Researcher: The target is a DUF7716 domain-containing protein from Burkholderiales, possibly just one domain of it, and the binder is a nanobody.

Target: MKTYRSVQDLLDELDSLDWDSALFVDHRAWMADPWHAEILLLEGDDELEDVAPGTHLPKIAKSRNMRQLFDMQTFRGIVEFERRRNSTASLADIVFAVNYYREMDDFYDPQD

Starting nanobody: EVQLVESGGGLVQAGGSLRLSCVASGIDVSSSFMAWYRQPPGNERDWVATIFLGSIVYADSVKGRFTVSRDNAKNTLYLQMNSLEPEDTATYYCWDFKGNIWGQGTLVTVSS

A model of the two together, with the target as the first chain:
């Protein structure tokens, strides 16, 4: 289990994170201020499969009023797609692409 | 260049209503990650509400009293404020996440 206080700190470690991890946020905090919202990383079956009764939500995430942002495979895919599309993508561009995928279930591509 | 221009602020009695407008240029309001913030006199900016695509999220202090909407034809974001309280007195700003652009603000004063 790991906690990030910024998206930048998460992105700095991104390539070293386990593919079978997932990211969790408080949805309201994320929508209010994605720059400073706390991001919870849960790794491996022990953390991810310890779920609240009747849900697929890990108990640790539920106790913090958090919901899954993305699994790591999807999150890295979004980041890689945005960086490929825009080699100078800012942190703001990355967060926008993440939120776009949450709403549209598709990668952000303004050329479409 | 992105520009945001707020209007509709003024003096209103407690219990009254006001509608704020944020006219945008350089972005498309219908697909932008945007928010309303307010800055009470002598205080930091407080989040009010966020809109992105089909999602709208409100701060607890305004939920049920304030409503965000858009008019895509006018490229305008609205904040309808009902049941106003003196604690709602603030300068209200609209904000575009991707460009990190703020409007100049519009002052709302709620008198008791």
């Amino acid at each position: 289990m790991k906690t990030y206080r910024s998206v930048q700190d998460l992105l700095d470690e991104l390539d070293s994170l386990d593919w079978d991890s997932a990211l969790f946020v408080d949805h309201r905090a994320w929508m209010a201020d994605p720059w400073h919202a706390e991001i919870l990383l849960l790794e491996g079956d022990d953390e991810l499969e310890d779920v609240a009764p009747g849900t697929h939500l890990p108990k640790i995430a539920k106790s913090r009023n958090m919901r899954q942002l993305f699994d790591m495979q999807t999150f890295r895919g979004i980041v890689e797609f945005e960086r490929r599309r825009n080699s100078t993508a800012s942190l703001a561009d990355i967060v926008f692409a993440v939120n776009y995928y949450r709403e549209m279930d598709d990668f952000y591509d303004p050329q479409d | 260049e992105v520009q945001l221009v707020e209007s509709g602020g003024g003096l209103v009695q407690a219990g009254g209503s006001l509608r704020l407008s944020c006219v945008a240029s350089g972005i498309d309001v219908s697909s932008s990650f945007m928010a309303w913030y307010r800055q009470p006199p002598g205080n930091e900016r407080d989040w009010v509400a966020t809109i992105f695509l089909g999602s709208i999220v409100y701060a607890d202090s305004v939920k049920g009293r304030f409503t965000v909407s858009r008019d895509n034809a006018k490229n305008t974001l609205y904040l309808q404020m009902n049941s106003l309280e003196p604690e709602d007195t603030a300068t209200y700003y609209c904000w575009d996440f991707k460009g990190n652009i703020w409007g100049q603000g519009t002052l709302v004063t709620v008198s008791s």

Where is the site?

Modeller: It is mostly helical, spanning target H27 to W35 and much of A92 to M104, with R85 and Y108 nearby. All structures and binding effects here are computed, not measured. Numbering runs sequentially along each chain, without an antibody scheme.

Researcher: Take the nanobody substitution F52M. In CDR2, F52 lies against target F96, N99, Y100 and E103.

Modeller: Predicted binding is reduced, and the mutant cannot be placed reliably. A flexible methionine probably fills this partly aromatic patch less well than a flat ring.

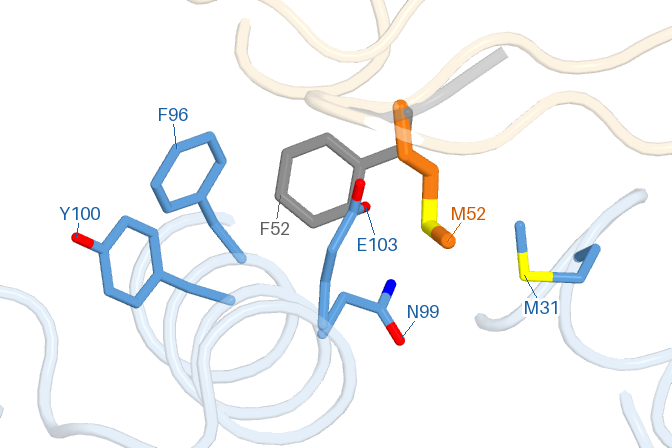
F52M near target F96, N99, Y100 and E103, with the old side chain gray, the new one orange and target residues blue. These views use one predicted model apiece and draw its polar contacts as dashes; some don't hold up in repeat predictions, and the text doesn't count them.

Researcher: What about L53H? That leucine rests on target E103 and M104.

Modeller: It is predicted to impair binding, and the pose becomes uncertain. Polar histidine may be a poorer partner for the methionine. The starting design remains the incumbent, the best so far.

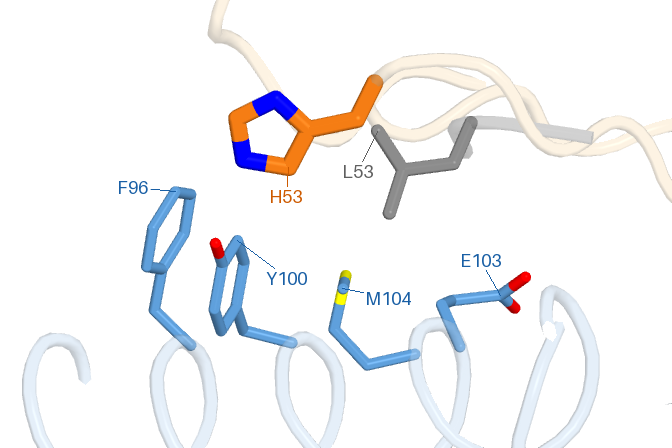
L53H beside target Y100, E103 and M104.

Researcher: Consider S55D+K98R+G99N. S55 hydrogen-bonds to target E103, while in CDR3, K98 leans on target F96 and G99 has no lasting contact.

Modeller: Predicted affinity increases, making this the incumbent. D55 forms a salt bridge with target R102, hydrogen-bonds to H27 and touches M31 and E103, despite sharing the latter's charge. R98 keeps target F96 and pairs with D93, though positive R85 is close. The nanobody's N99 makes no steady contact. The new charge pairs plausibly help, but this mutant cannot apportion credit.

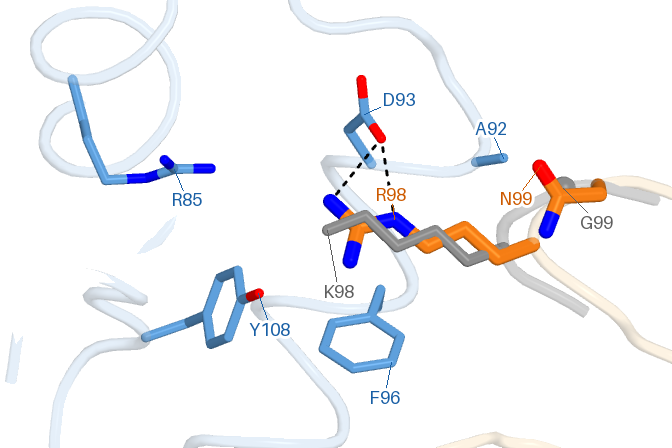
K98R and G99N, with target R85, D93 and F96.

Researcher: And L53R+D55S+F97E? L53 touches target E103 and M104, D55 bridges to R102, and F97 sits among P34, W35, A92 and V95.

Modeller: Predicted binding is greatly reduced, with no trustworthy pose. Putting glutamate into a nonpolar patch is a likely cost, although the other substitutions could contribute.

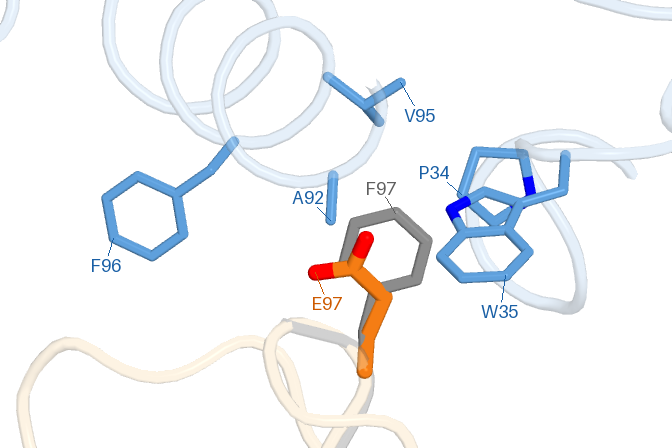
F97E overlaid on the earlier pose, among target P34, W35, A92 and V95.

Researcher: What does R98K do alone? The arginine contacts target D93 and F96.

Modeller: It is predicted to be very damaging, and the model settles on no clear complex. Charge alone seems insufficient: arginine's broad, flat tip may pair with aspartate and lie on a ring better than lysine's.

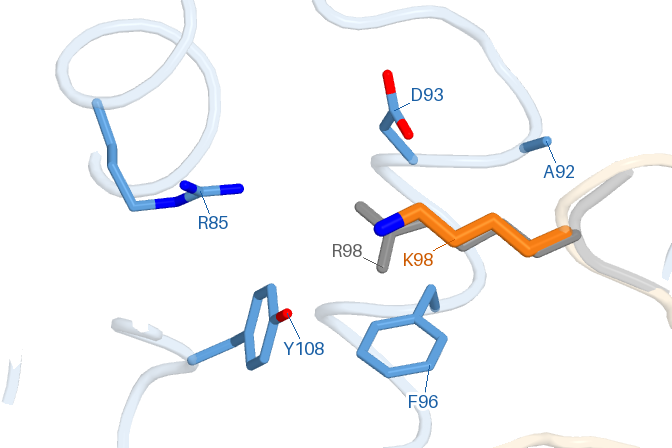
R98K near target R85, D93 and F96.

Researcher: Try A59L+F97Y+R98H. A59 grazes target R28, F97 occupies the patch around W35, and R98 pairs with D93.

Modeller: This mutant is far inferior by the score, and its placement is doubtful. Shorter, mostly neutral histidine probably cannot replace the salt bridge, but the substitutions are not separated.

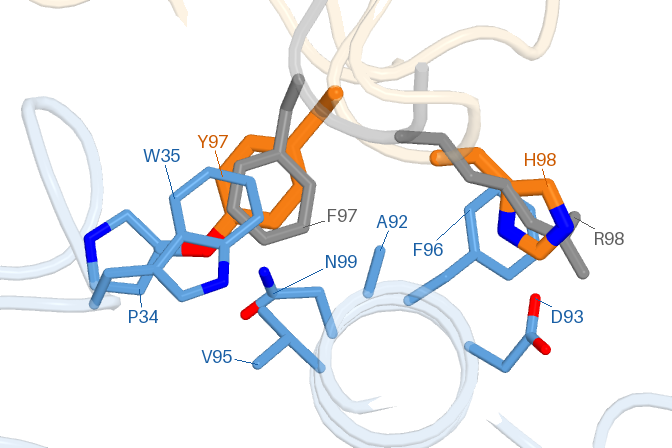
F97Y and R98H, with target P34, W35, D93 and F96.

Researcher: How about S31T in CDR1, where serine only brushes target F96?

Modeller: Predicted binding is essentially unchanged. Threonine makes the same glancing contact, so its extra methyl seems to add little. The incumbent keeps serine.

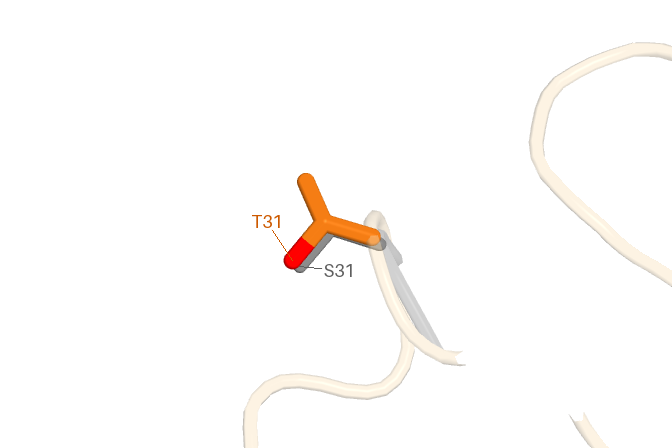
S31T, with no target residue near enough to draw.

Researcher: R98Y puts a ring where arginine meets target D93 and F96. What happens?

Modeller: Predicted affinity decreases sharply, and no dependable pose emerges. Tyrosine could in principle stack on F96, but it offers D93 no positive charge.

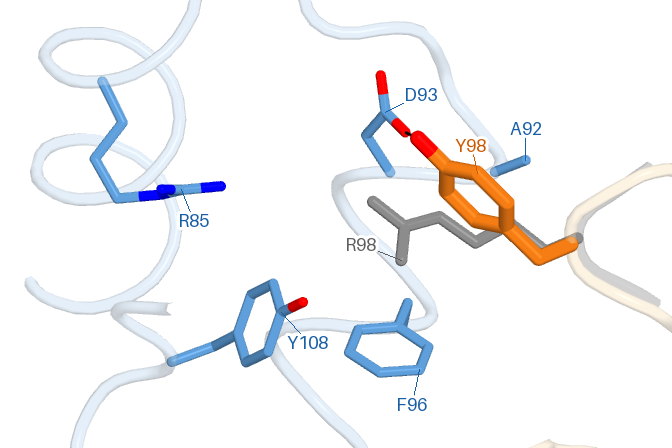
R98Y near target R85, D93 and F96.

Researcher: And V57T? This CDR2 valine presses on target M31.

Modeller: It is predicted to impair binding severely, leaving the docking uncertain. Threonine has nearly the same shape but swaps a methyl for a hydroxyl, suggesting that this contact needs a nonpolar surface.

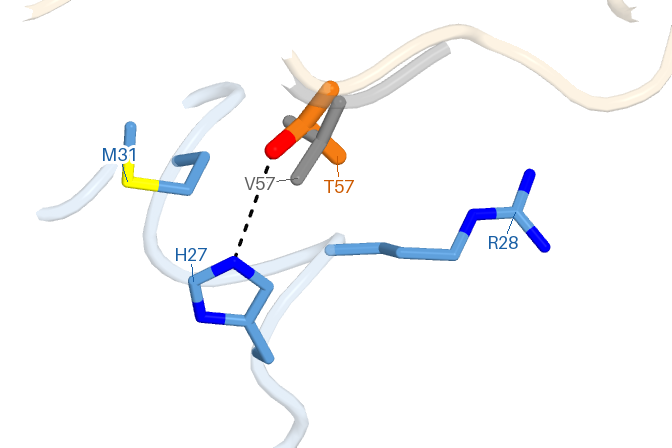
V57T beside target H27, R28 and M31.

Researcher: Consider F33M+T50S+R98K. F33 touches target M31, P34 and N99, T50 lies on M31 and hydrogen-bonds to its backbone, and R98 bridges to D93.

Modeller: The mutant is inferior by the score. S50 keeps threonine's contacts, but M33 loses target N99, and K98 only skims A92 and D93. Those losses may explain the decline, though not why it is milder than with R98K alone.

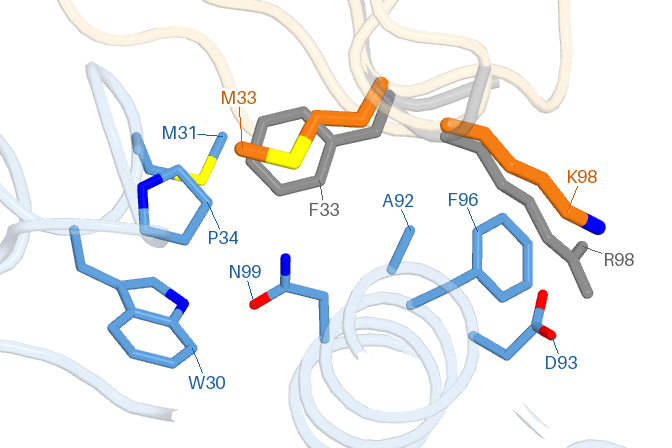
R98K and F33M, with target M31, P34, D93 and F96.

Researcher: What about G54R? This CDR2 glycine scarcely reaches target E103.

Modeller: Predicted binding is improved, and the incumbent now carries R54. Arginine also scarcely reaches E103, so direct contacts do not explain the gain. Longer-range attraction to this acidic target is one possibility.

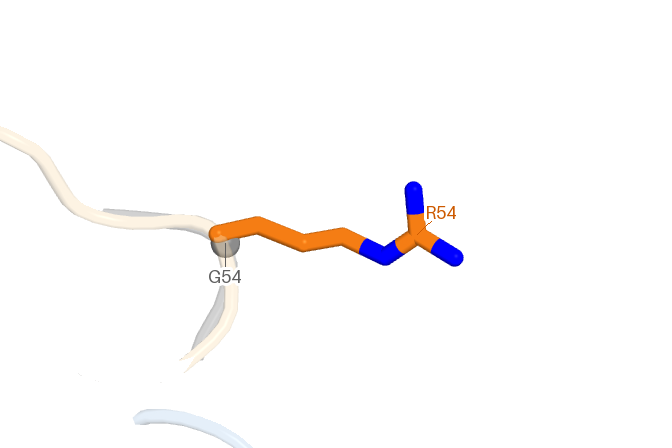
G54R, with no target residue within drawing range.

Researcher: T50A trims the side chain that touches target M31 and bonds to its backbone. How does it fare?

Modeller: It is predicted to be highly damaging, with no reliable pose. Alanine lacks the hydroxyl that threonine and serine share, so the hydrogen bond is the likely loss.

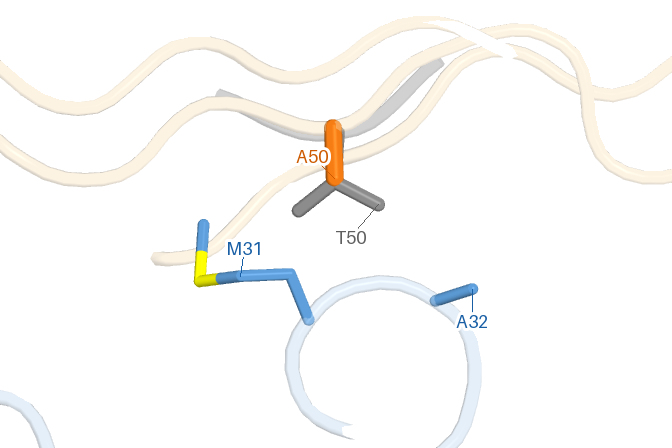
T50A beside target M31 and A32.

Researcher: Take F33I+L53I+R98I. F33 contacts target M31 and N99, and L53 contacts E103 and M104. Besides D93 and F96, R98 now touches and hydrogen-bonds to target Y108.

Modeller: Predicted affinity decreases steeply, and the complex is poorly defined. Isoleucine cannot make arginine's polar contacts, which might suffice as an explanation. The other substitutions cannot be judged separately.

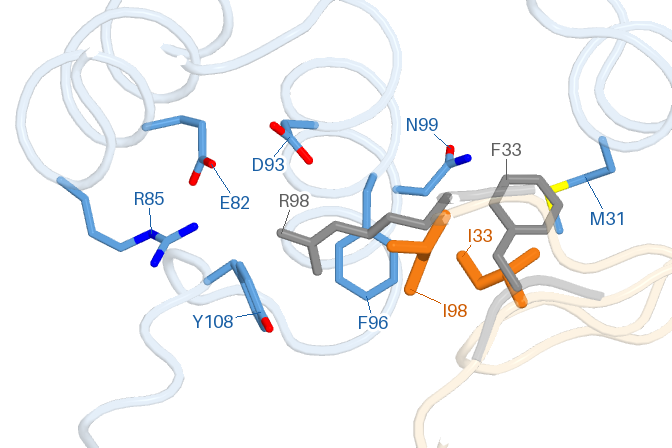
R98I and F33I superimposed on the earlier pose, with target M31, D93, F96 and Y108.

Researcher: And F33W, replacing the ring against target M31 and N99?

Modeller: It is predicted to be strongly advantageous and joins the incumbent. W33 touches target W30, M31, P34, V95, F96 and N99, and hydrogen-bonds to the M31 backbone. The nanobody's F97 also gains target F96. The larger indole probably fills space that phenylalanine leaves empty, while its NH supplies a donor.

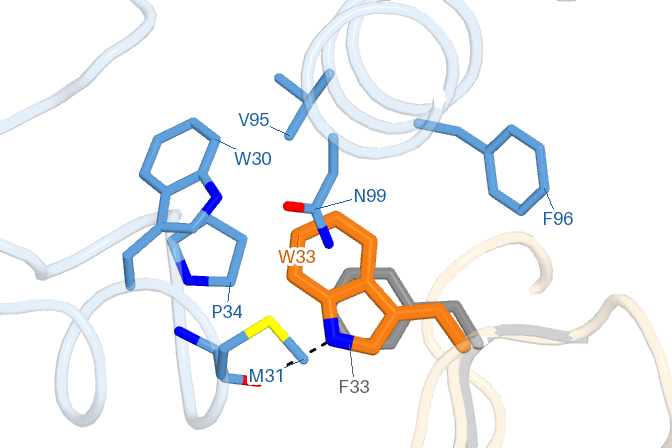
F33W among target W30, M31, P34, V95, F96 and N99.

Researcher: What does S31T do in this background? Serine still just grazes target F96.

Modeller: It is predicted to be tolerated, without clear benefit, so serine stays. Threonine again remains at the fringe of the interface.

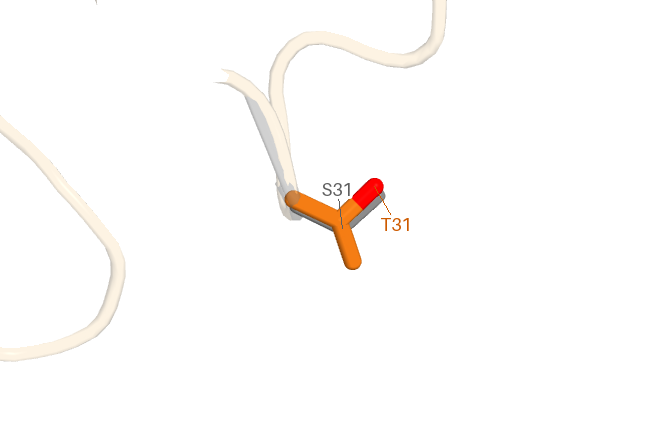
S31T, with no target residue close enough to show.

Researcher: How about Y58F? In CDR2, Y58 hydrogen-bonds to target R28 through its own backbone.

Modeller: Predicted binding is about unchanged, and the incumbent keeps tyrosine. F58 makes the same bond, which needs no side-chain hydroxyl.

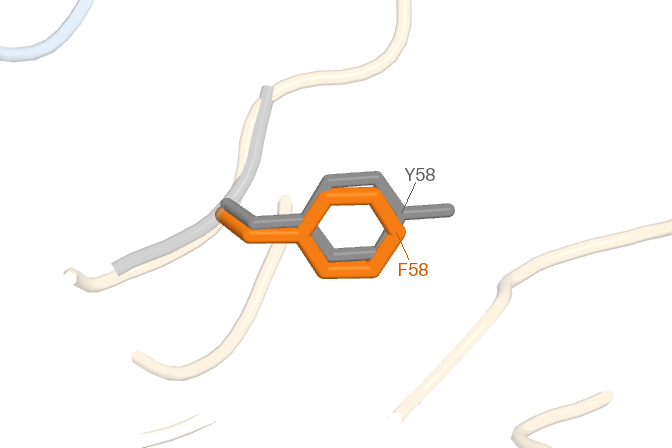
Y58F, with no target residue in drawing range.

Researcher: Consider R54S+D55K+R98K. R54 brushes target E103 and M104, D55 contacts H27, M31, R102 and E103, and R98 contacts D93, F96 and Y108.

Modeller: Predicted affinity decreases. S54 only grazes target M104, K55 retains just E103, and K98 hardly reaches A92 and D93. The nanobody's L53 also loses target E103, and V57 loses R28. Losing both salt bridges is a plausible cause, with no single substitution isolated.

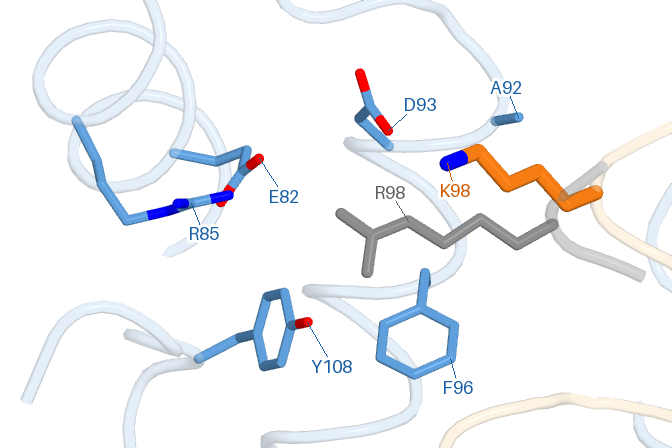
R98K near target R85, D93, F96 and Y108.

Researcher: And W33Y+F97L+R98K? W33 nestles between target M31 and F96, F97 covers P34, W35, A92, V95 and F96, and R98 reaches D93, F96 and Y108.

Modeller: Predicted binding is much reduced. Y33 keeps the backbone hydrogen bond but loses target W30, P34 and V95, while L97 loses P34 and V95. K98 holds the D93 salt bridge here but loses Y108, and the nanobody's L53 loses target Y100. Thinner packing probably outweighs the polar contacts that survive.

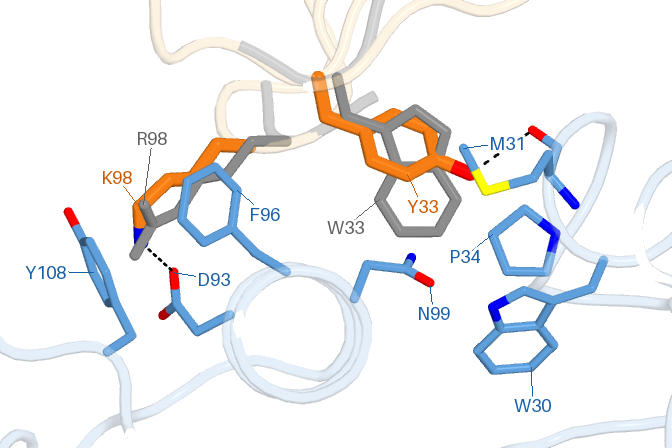
W33Y and R98K, with target W30, M31, P34, D93 and Y108.

Researcher: What about D55Y, where aspartate bonds to target H27 and R102, close to E103?

Modeller: It is predicted to impair binding heavily, and the pose is unresolved. Tyrosine removes the like-charge pairing with E103, but it cannot form the salt bridge and may crowd the site.

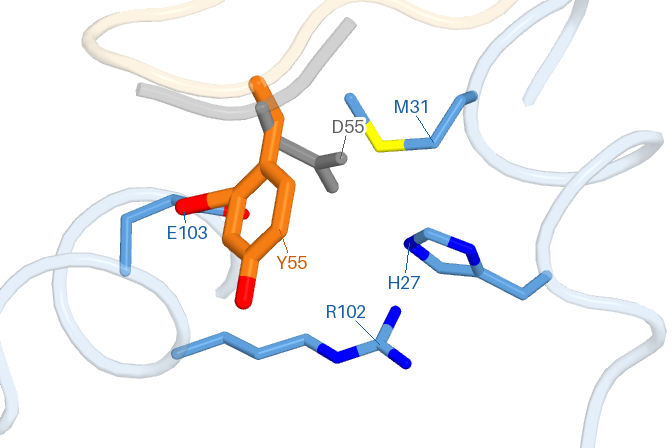
D55Y among target H27, M31, R102 and E103.

Researcher: Which design is best overall?

Modeller: The one carrying F33W+G54R+S55D+K98R+G99N. Its predicted binding is greatly improved over the start, and its interface is modelled with confidence.

Final nanobody: EVQLVESGGGLVQAGGSLRLSCVASGIDVSSSWMAWYRQPPGNERDWVATIFLRDIVYADSVKGRFTVSRDNAKNTLYLQMNSLEPEDTATYYCWDFRNNIWGQGTLVTVSS

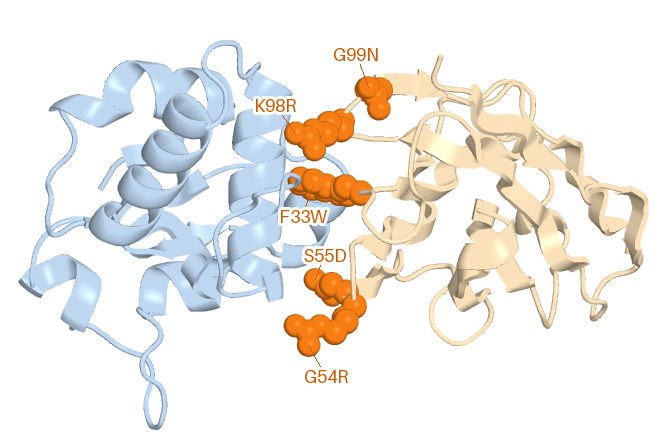
The whole final complex, target pale blue and nanobody pale orange, with side chains that differ from the start as orange spheres.

Researcher: What does this target want from a binder?

Modeller: The predictions favor broad nonpolar packing around target M31, P34, V95 and F96. On the nanobody, that means tryptophan at 33, phenylalanine at 52, leucine at 53 and valine at 57. F97 covers the patch by target W35, though it is never varied alone. A small hydroxyl-bearing residue at 50 bonds to the target's M31 backbone.

Around that core, they favor arginine at 98 for target D93, F96 and Y108, and aspartate at 55 for target H27 and R102. Arginine at 54 helps for unclear reasons, while positions 31 and 58 accept conservative substitutions. Framework Y37, W47 and D60 contact target A32 or R28 but are untested.

The predictions argue against shrinking the aromatic side chains, adding polarity at 53 or 57, removing the hydroxyl at 50, placing tyrosine at 55, or replacing R98, even with lysine.